# Side-chain replacements in a minibinder against a Scalindua transposase

The starting design was a helical minibinder of 84 residues that lay against its target along its second and third helices. The target was a protein from Candidatus Scalindua japonica annotated as "transposase and inactivated derivative", possibly a single domain of it.

Target sequence: MPFIRKRPLIILNREEKSYLQELSRSRTETAQRVERSKIILLYSEGVSVSAIARQLQTNRPKIERCVDKVLQLGVVVALQDYQEKASRRPLLKKL

Starting binder sequence: MLREIFETAERISNLIEELAETTGEKIDPAAIANLYGVLDYFLGVVRRVRDGRLSPAAKREFYRLYLNNFKSFEKAVQEKLEAQ

Folding the sequences together gives this model.
Amino acid sequence: MPFIRKRPLIILNREEKSYLQELSRSRTETAQRVERSKIILLYSEGVSVSAIARQLQTNRPKIERCVDKVLQLGVVVALQDYQEKASRRPLLKKL
Amino acid sequence: MLREIFETAERISNLIEELAETTGEKIDPAAIANLYGVLDYFLGVVRRVRDGRLSPAAKREFYRLYLNNFKSFEKAVQEKLEAQ
Repeated sequence: MPFIRKRPLIILNREEKSYLQELSRSRTETAQRVERSKIILLYSEGVSVSAIARQLQTNRPKIERCVDKVLQLGVVVALQDYQEKASRRPLLKKL
Repeated sequence: MLREIFETAERISNLIEELAETTGEKIDPAAIANLYGVLDYFLGVVRRVRDGRLSPAAKREFYRLYLNNFKSFEKAVQEKLEAQ
């Protein structure tokens, strides 16, 4: 890669993959958590951000934020809709 | 916690090297390079925080949370090695 930084793939262990697969099929979880789980699974399989956006009928910035959150915080924390405590906001740089 | 992050990173590097050298398996060089790329990305985030302006307490909290990424990745590489 000459001068463009590229996000690495998300590498999932078996427990994380199983958790995300179950979440992606859930009818009791929020639509946001279901969508995020699908984004993470597709991205970990090598699907491009553009292809994910088309498949899930969403936009690239949402996918990129989801992927970046996982890379910075891990799968479990990244799937939470809220950081209920302010202590996590400095790590995310409150943009 | 920073020491534990670097110790875990060293273990991950050794696991990736072992995976690359697995007898009787042909591992795609691009897949190995990708694993090293992930490790380098994680270490890059840690170095950026280390060299940044967060308070010592905020840095310590970041390291505690971010160690989970390294441990999760270590487990994923261990699983790949076991599948060989």

All structures and binding outcomes described here were computed, not measured.

On binder helix 2, Asn34 rested on target Leu9, Leu35 on target Ile11, Val38 on target Pro8, and Tyr41 on target Pro8 and Leu71. Binder Arg48 sat near the like charge of target Arg5.

On binder helix 3, Tyr66 and Asn69 hydrogen-bonded to the target backbone around Leu71, Ser72 hydrogen-bonded to target Glu16, and Phe73 covered target Ile11. Binder Lys75, Ala76 and Glu79 gathered around target Asn13, with the lysine forming a salt bridge to target Glu15 and the glutamate reaching target Arg14.

Each variant was made by replacing binder residues in the baseline, the best design up to that point.

## F62L/K80F/A83S

These replacements all lay on helix 3, where Lys80 grazed target Ile11 and neither Phe62 nor Ala83 made steady contact. With F62L/K80F/A83S, the binder was predicted to bind the target far less avidly. No reliable pose emerged, so the contacts could not explain the loss or assign it to one replacement.

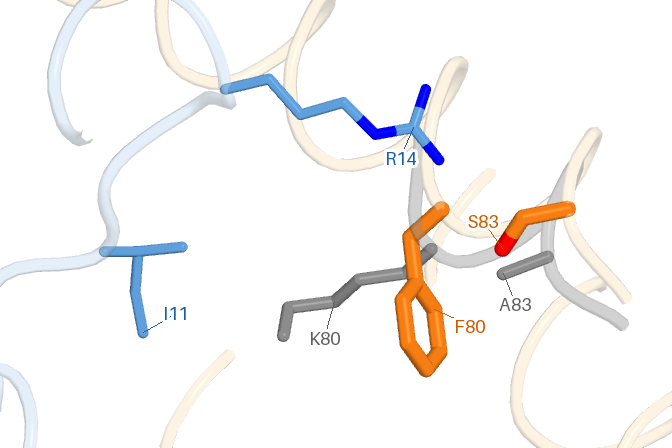
K80F and A83S laid onto the baseline pose near target Ile11 and Arg14, with old side chains gray, new ones orange and target residues blue. Here and below, any dashes link polar atoms that lie close in one sampled model; a bond that most other predictions lack is treated as absent in the text.

## K80W

Tryptophan replaced Lys80, the helix 3 residue that brushed target Ile11. Against the target, the K80W variant performed far worse than the baseline in the prediction. It could not be placed with confidence. The large indole may not have fitted at this edge of the interface, even beside a hydrophobic target residue.

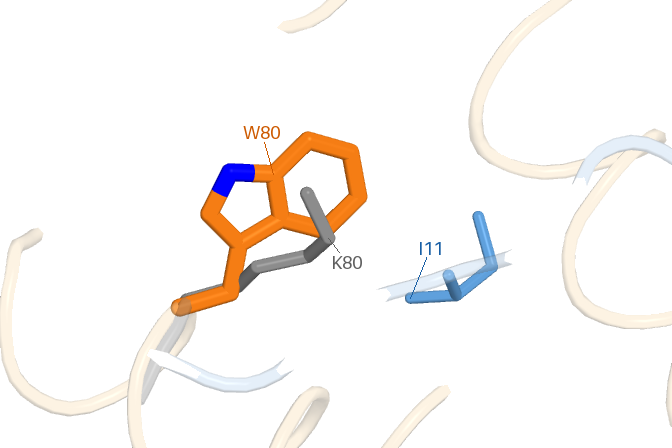
K80W overlaid on the baseline pose beside target Ile11.

## E79R

Glu79 on helix 3, here changed to arginine, lay against target Asn13 and Arg14 and hydrogen-bonded to the latter's backbone. E79R versus the baseline: far weaker predicted binding. The model settled on no clear pose. The charge reversal probably set one arginine against another while removing a hydrogen-bond acceptor.

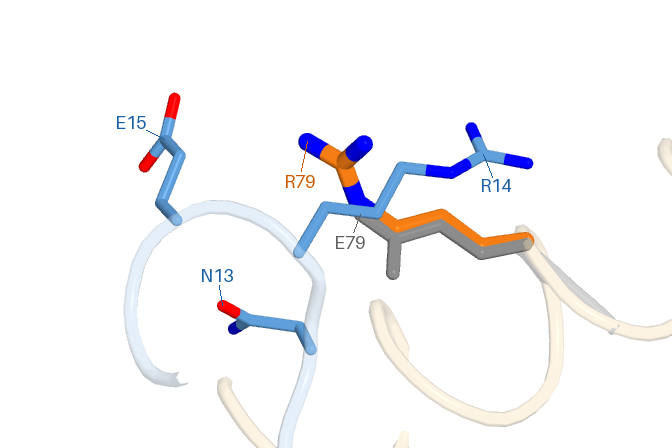
E79R superimposed on the baseline pose, with target Asn13, Arg14 and Glu15.

## Y66I/S72T/E82K

On helix 3, Tyr66 bonded to the backbone of target Leu71 and leaned on target Gln72, Ser72 bonded to target Glu16, and Glu82 only skimmed target Arg14. With all three replaced, the variant was expected to bind far more weakly than the baseline. Its placement was uncertain. Two β-branched residues in a helix, or a new positive charge near the target arginine, could have contributed.

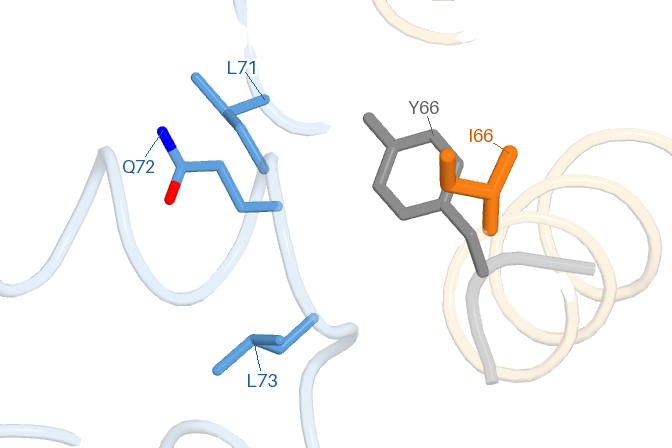
Y66I laid onto the baseline pose beside target Leu71, Gln72 and Leu73.

## N69L/K75Q/A83R

Binder Asn69 hydrogen-bonded to the backbone of target Leu71 and Gly74. Farther along helix 3, Lys75 touched target Asn13 and paired with target Glu15, while Ala83 had no regular partner. With N69L/K75Q/A83R, the modelled binder held the target far less avidly, and no dependable pose was found. Leucine has no side-chain hydrogen bonds to offer and glutamine no charge, so either loss may have mattered.

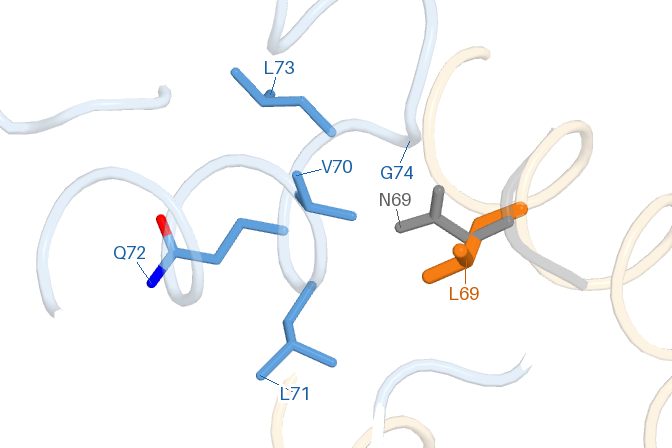
N69L overlaid on the baseline pose, with target Val70 through Gly74.

## N34Y/L65I/N69Q

Asn34 on helix 2 rested on target Leu9. On helix 3, Leu65 made no steady contact and Asn69 bonded to the target backbone at Leu71 and Gly74. The N34Y/L65I/N69Q variant was computed to perform far worse than the baseline. It had no convincing pose. Both asparagines had given way to longer residues, so crowding was plausible at either site.

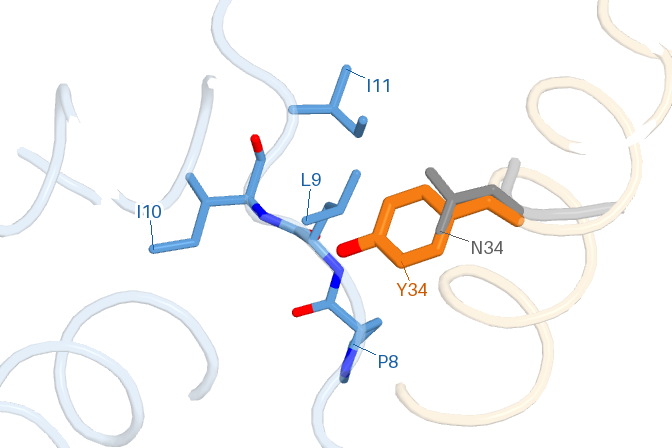
N34Y placed on the baseline pose beside target Pro8, Leu9, Ile10 and Ile11.

## L65M/Y66L/N69A

This helix 3 variant replaced Leu65, which lacked a steady partner, along with Tyr66 and Asn69, both bonded to the backbone of target Leu71. L65M/Y66L/N69A versus the baseline: far weaker, by prediction. The complex was poorly defined. None of the new side chains could donate a hydrogen bond, a possible cause, although their separate effects remained unknown.

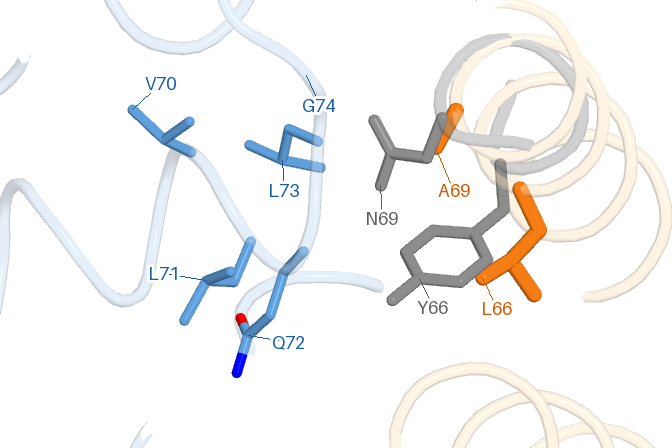
Y66L and N69A laid onto the baseline pose, with target Val70 through Gly74.

## L35I

Leu35 on helix 2, which pressed against target Ile11, became its isomer isoleucine. Set against the baseline, the L35I variant was predicted to bind more weakly. It gave no trustworthy pose. Because size and hydrophobicity were preserved, the position of the branch probably mattered to the fit. The starting design remained the baseline.

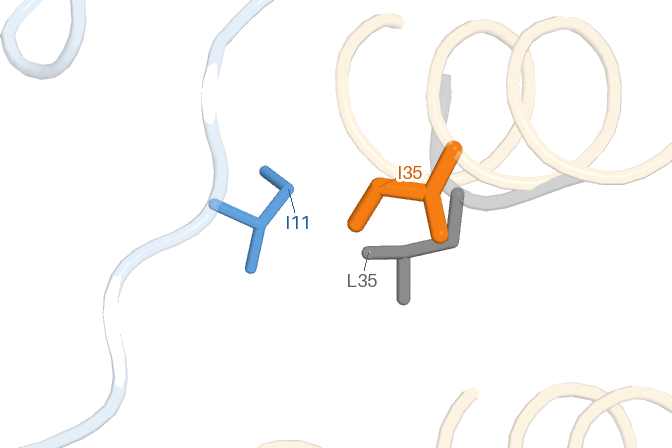
L35I superimposed on the baseline pose next to target Ile11.

## G37A/L54K/S72A

Neither Gly37 on helix 2 nor Leu54 in a binder loop touched the target steadily, whereas Ser72 on helix 3 hydrogen-bonded to target Glu16. With G37A/L54K/S72A, the binder was predicted to bind more avidly, and this variant became the baseline.

Binder Ala37 lightly touched target Pro8, Ala72 made a backbone hydrogen bond to target Asn13, and binder Lys54 still had no steady contact. The alanines may have stabilized their helices and allowed a close approach, but no replacement was tested alone.

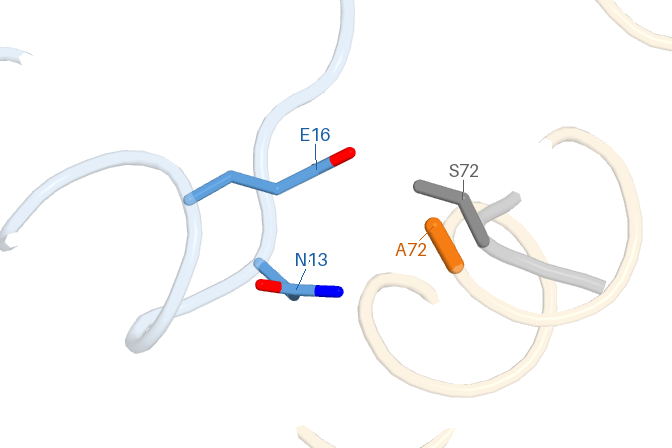
S72A with target Asn13 and Glu16.

## F42W

Phe42 on helix 2, which in the new baseline lay against target Leu71, was enlarged to tryptophan. Against the target, the F42W variant performed worse than the baseline in the model.

Binder Trp42 kept that packing and added a hydrogen bond to the same residue's backbone. The pose shifted, and binder Tyr66 and Asn69 gained bonds to the backbone of target Gln72 and Leu73, respectively. The larger ring may have forced a poorer overall fit that the added bonds did not repay.

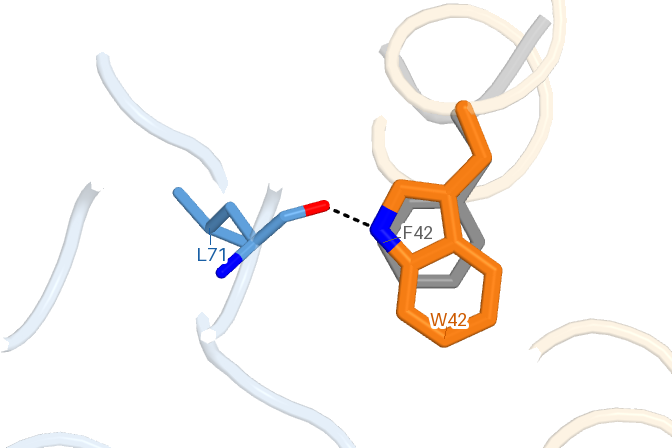
F42W beside target Leu71.

## A76G

Ala76 on helix 3 sat against target Asn13 and was reduced to glycine. A76G versus the baseline: far weaker computed binding.

Binder Gly76 only grazed target Ile11 and Asn13. The binder moved, its Tyr66 losing contact with target Leu73 and its Asn69 with target Gly74. The methyl group probably helped to seat the helix, and glycine's flexibility may have compounded its loss.

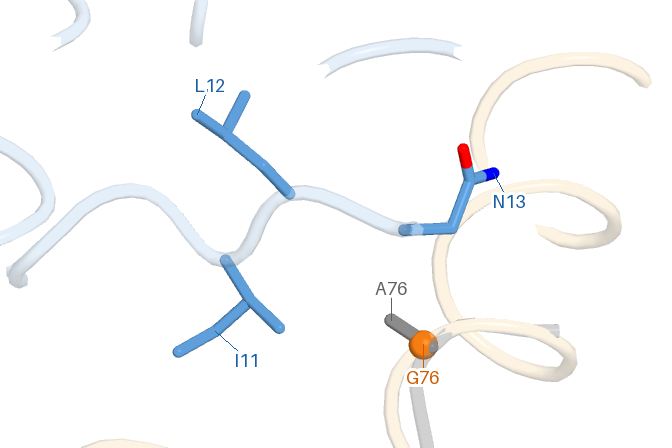
A76G with target Ile11, Leu12 and Asn13.

## N69D

Asn69 on helix 3, resting on target Gly74 in this baseline, became aspartate. Compared with the baseline, the N69D variant was expected to bind far more weakly. No firm pose was obtained. Aspartate has nearly the same shape but trades a hydrogen-bond donor for a negative charge, which likely suited the nearby target backbone carbonyls poorly.

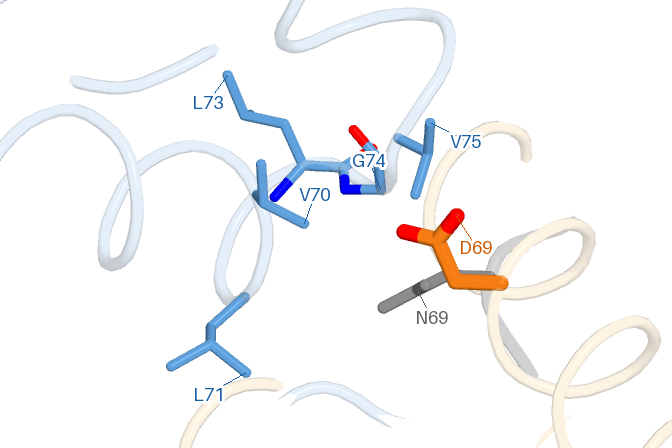
N69D overlaid on the baseline pose among target Val70, Leu71, Leu73, Gly74 and Val75.

## Y66A

Tyr66 on helix 3 bonded to the backbone of target Leu71 and lay across target Gln72 and Leu73. With Y66A, the binder was modelled as binding more avidly, and the replacement was carried forward.

Binder Ala66 scarcely reached target Leu73, but binder Phe62 and Asn69 now packed against that leucine, and binder Leu65 met target Val77. Removing the ring apparently let its neighbors close in, which seemed to be worth more than the tyrosine's own contacts.

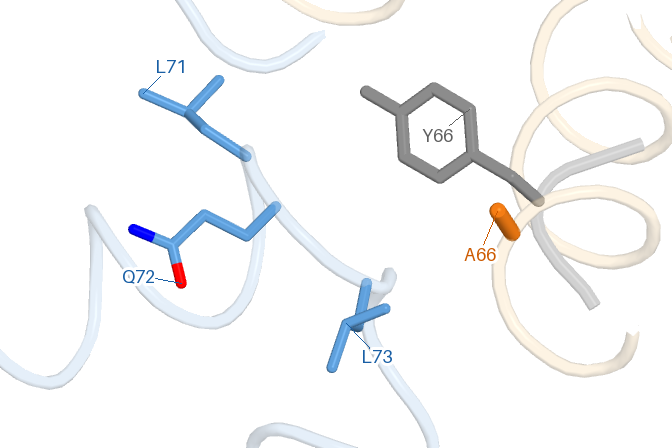
Y66A with target Leu71, Gln72 and Leu73.

## N34Y

Asn34 on helix 2, by now hydrogen-bonded to the backbone of target Leu9, was changed to tyrosine on its own. The N34Y variant was predicted to perform far worse against the target than the baseline. Its pose was unresolved. The ring probably could not reproduce the short amide's backbone bond, and it may also have burdened the earlier N34Y/L65I/N69Q variant.

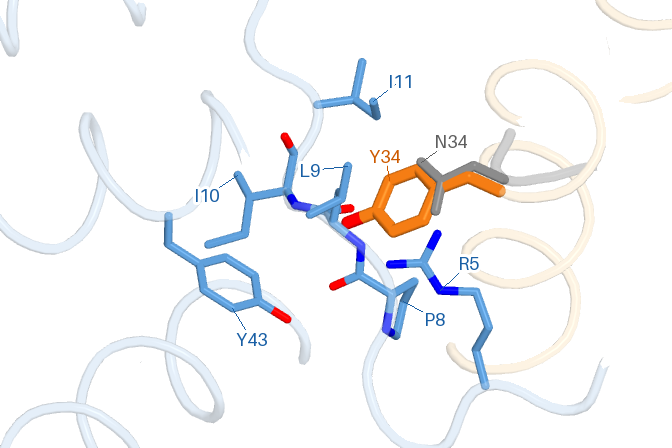
N34Y laid onto the baseline pose, with target Arg5, Pro8 through Ile11, and Tyr43.

## F42M

Methionine replaced Phe42, the helix 2 ring lying against target Leu71. F42M versus the baseline: far stronger predicted binding. The variant became the new baseline.

Binder Met42 itself made only slight contact with that leucine. Elsewhere, binder Asn34 gained packing on target Pro8, binder Tyr41 a hydrogen bond to target Asp68, and binder Asn69 one to the backbone of target Val70. Together with the tryptophan result, this suggested that a slimmer, flexible side chain let the surrounding interface settle.

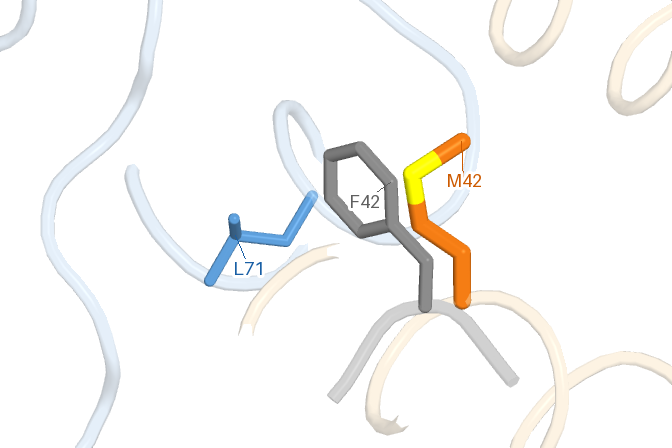
F42M beside target Leu71.

## E79D

Glu79 on helix 3 touched target Asn13 and engaged target Arg14 through packing, a backbone hydrogen bond and a salt bridge. With it shortened to aspartate, variant and baseline were predicted to bind about the same, and the glutamate was retained.

Binder Asp79 preserved those interactions with the arginine, though its packing on target Asn13 lapsed, as did the salt bridge from binder Lys75 to target Glu15. Charge appeared to matter more here than length.

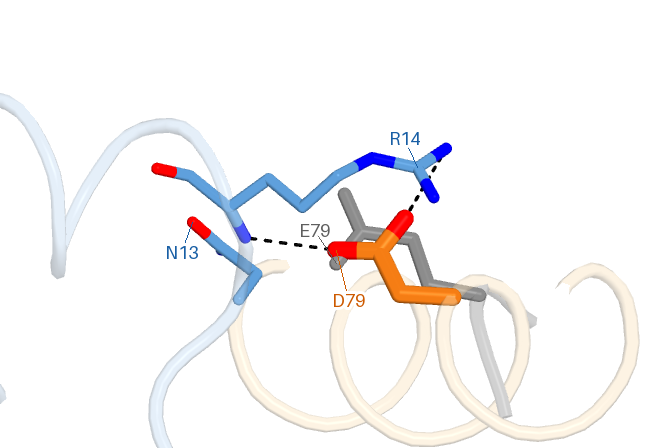
E79D with target Asn13 and Arg14.

## E79Y

The same binder glutamate, packed on target Asn13 and paired with target Arg14, became tyrosine. With E79Y, the binder was expected to bind the target far less avidly. Binder Tyr79 still leaned on the arginine but made neither the salt bridge nor the backbone bond. Like the arginine and aspartate results, this pointed to a need for a carboxylate.

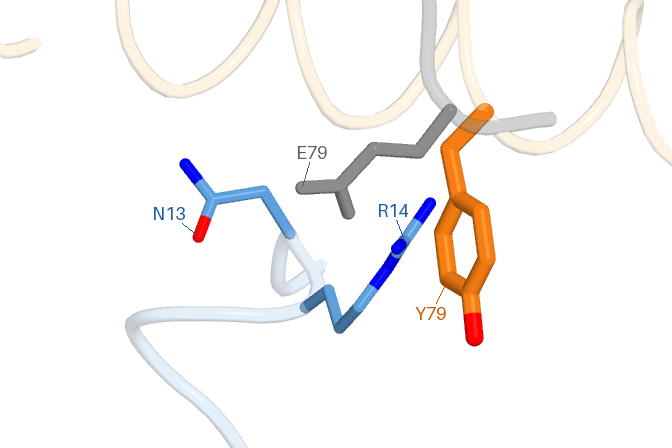
E79Y with target Asn13 and Arg14.

## N34D/M42F/V45D

On helix 2, Asn34 touched target Pro8 and Leu9 and bonded to the latter's backbone, Met42 brushed target Leu71, and Val45 rested on target Gln72. Against the target, the N34D/M42F/V45D variant performed far worse than the baseline in the prediction.

It could not be positioned reliably. Restoring phenylalanine undid a favorable replacement, and the aspartates may have been costly to bury, but their shares could not be separated.

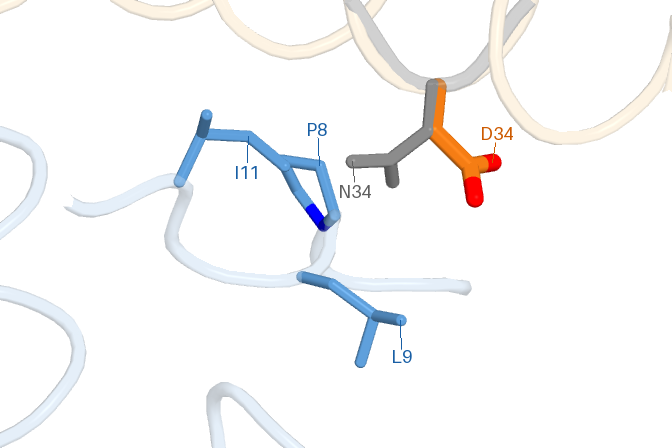
N34D superimposed on the baseline pose near target Pro8, Leu9 and Ile11.

## The final design

The best design was the F42M variant, carrying G37A/F42M/L54K/Y66A/S72A relative to the start. It was predicted to bind far better than the starting design, with a confidently modelled interface.

Final binder sequence: MLREIFETAERISNLIEELAETTGEKIDPAAIANLYAVLDYMLGVVRRVRDGRKSPAAKREFYRLALNNFKAFEKAVQEKLEAQ

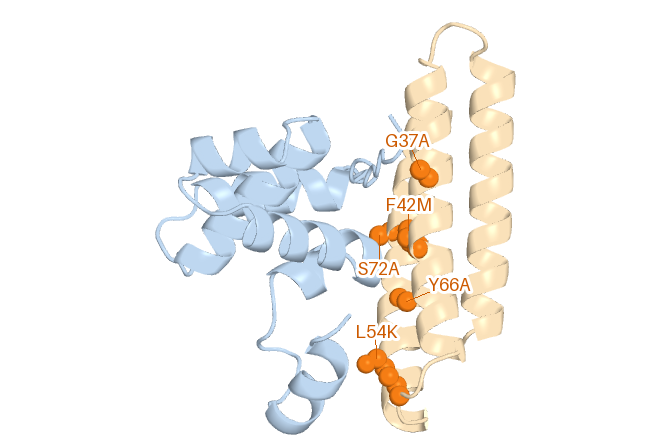
The whole final complex, with the target pale blue, the binder pale orange and side chains that differ from the start as orange spheres.

## What this target wants from a binder

The predictions favored compact polar side chains facing the target backbone: binder Asn34 at target Leu9, and binder Asn69 at target Val70 and Leu71. They also favored an acid at binder position 79, either glutamate or aspartate, opposite target Arg14.

Packing supported these anchors. Binder Leu35, Phe73 and Lys80 surrounded target Ile11, and binder Ala37, Val38 and Tyr41 covered target Pro8, with the tyrosine also bonding to target Asp68. Binder Val45, Phe62 and Leu65 met target Gln72, Leu73 and Val77, respectively, while binder Ala72, Lys75 and Ala76 lay at target Asn13. The gains traceable to single replacements came from trimming binder aromatics, to methionine at position 42 and alanine at 66.

Among single changes to the binder, the predictions disfavored tyrosine at 34, isoleucine at 35, tryptophan at 42 or 80, aspartate at 69, glycine at 76, and arginine or tyrosine at 79. Overall, they favored keeping the polar anchors and leaving room near target Leu71 for both helices to lie close.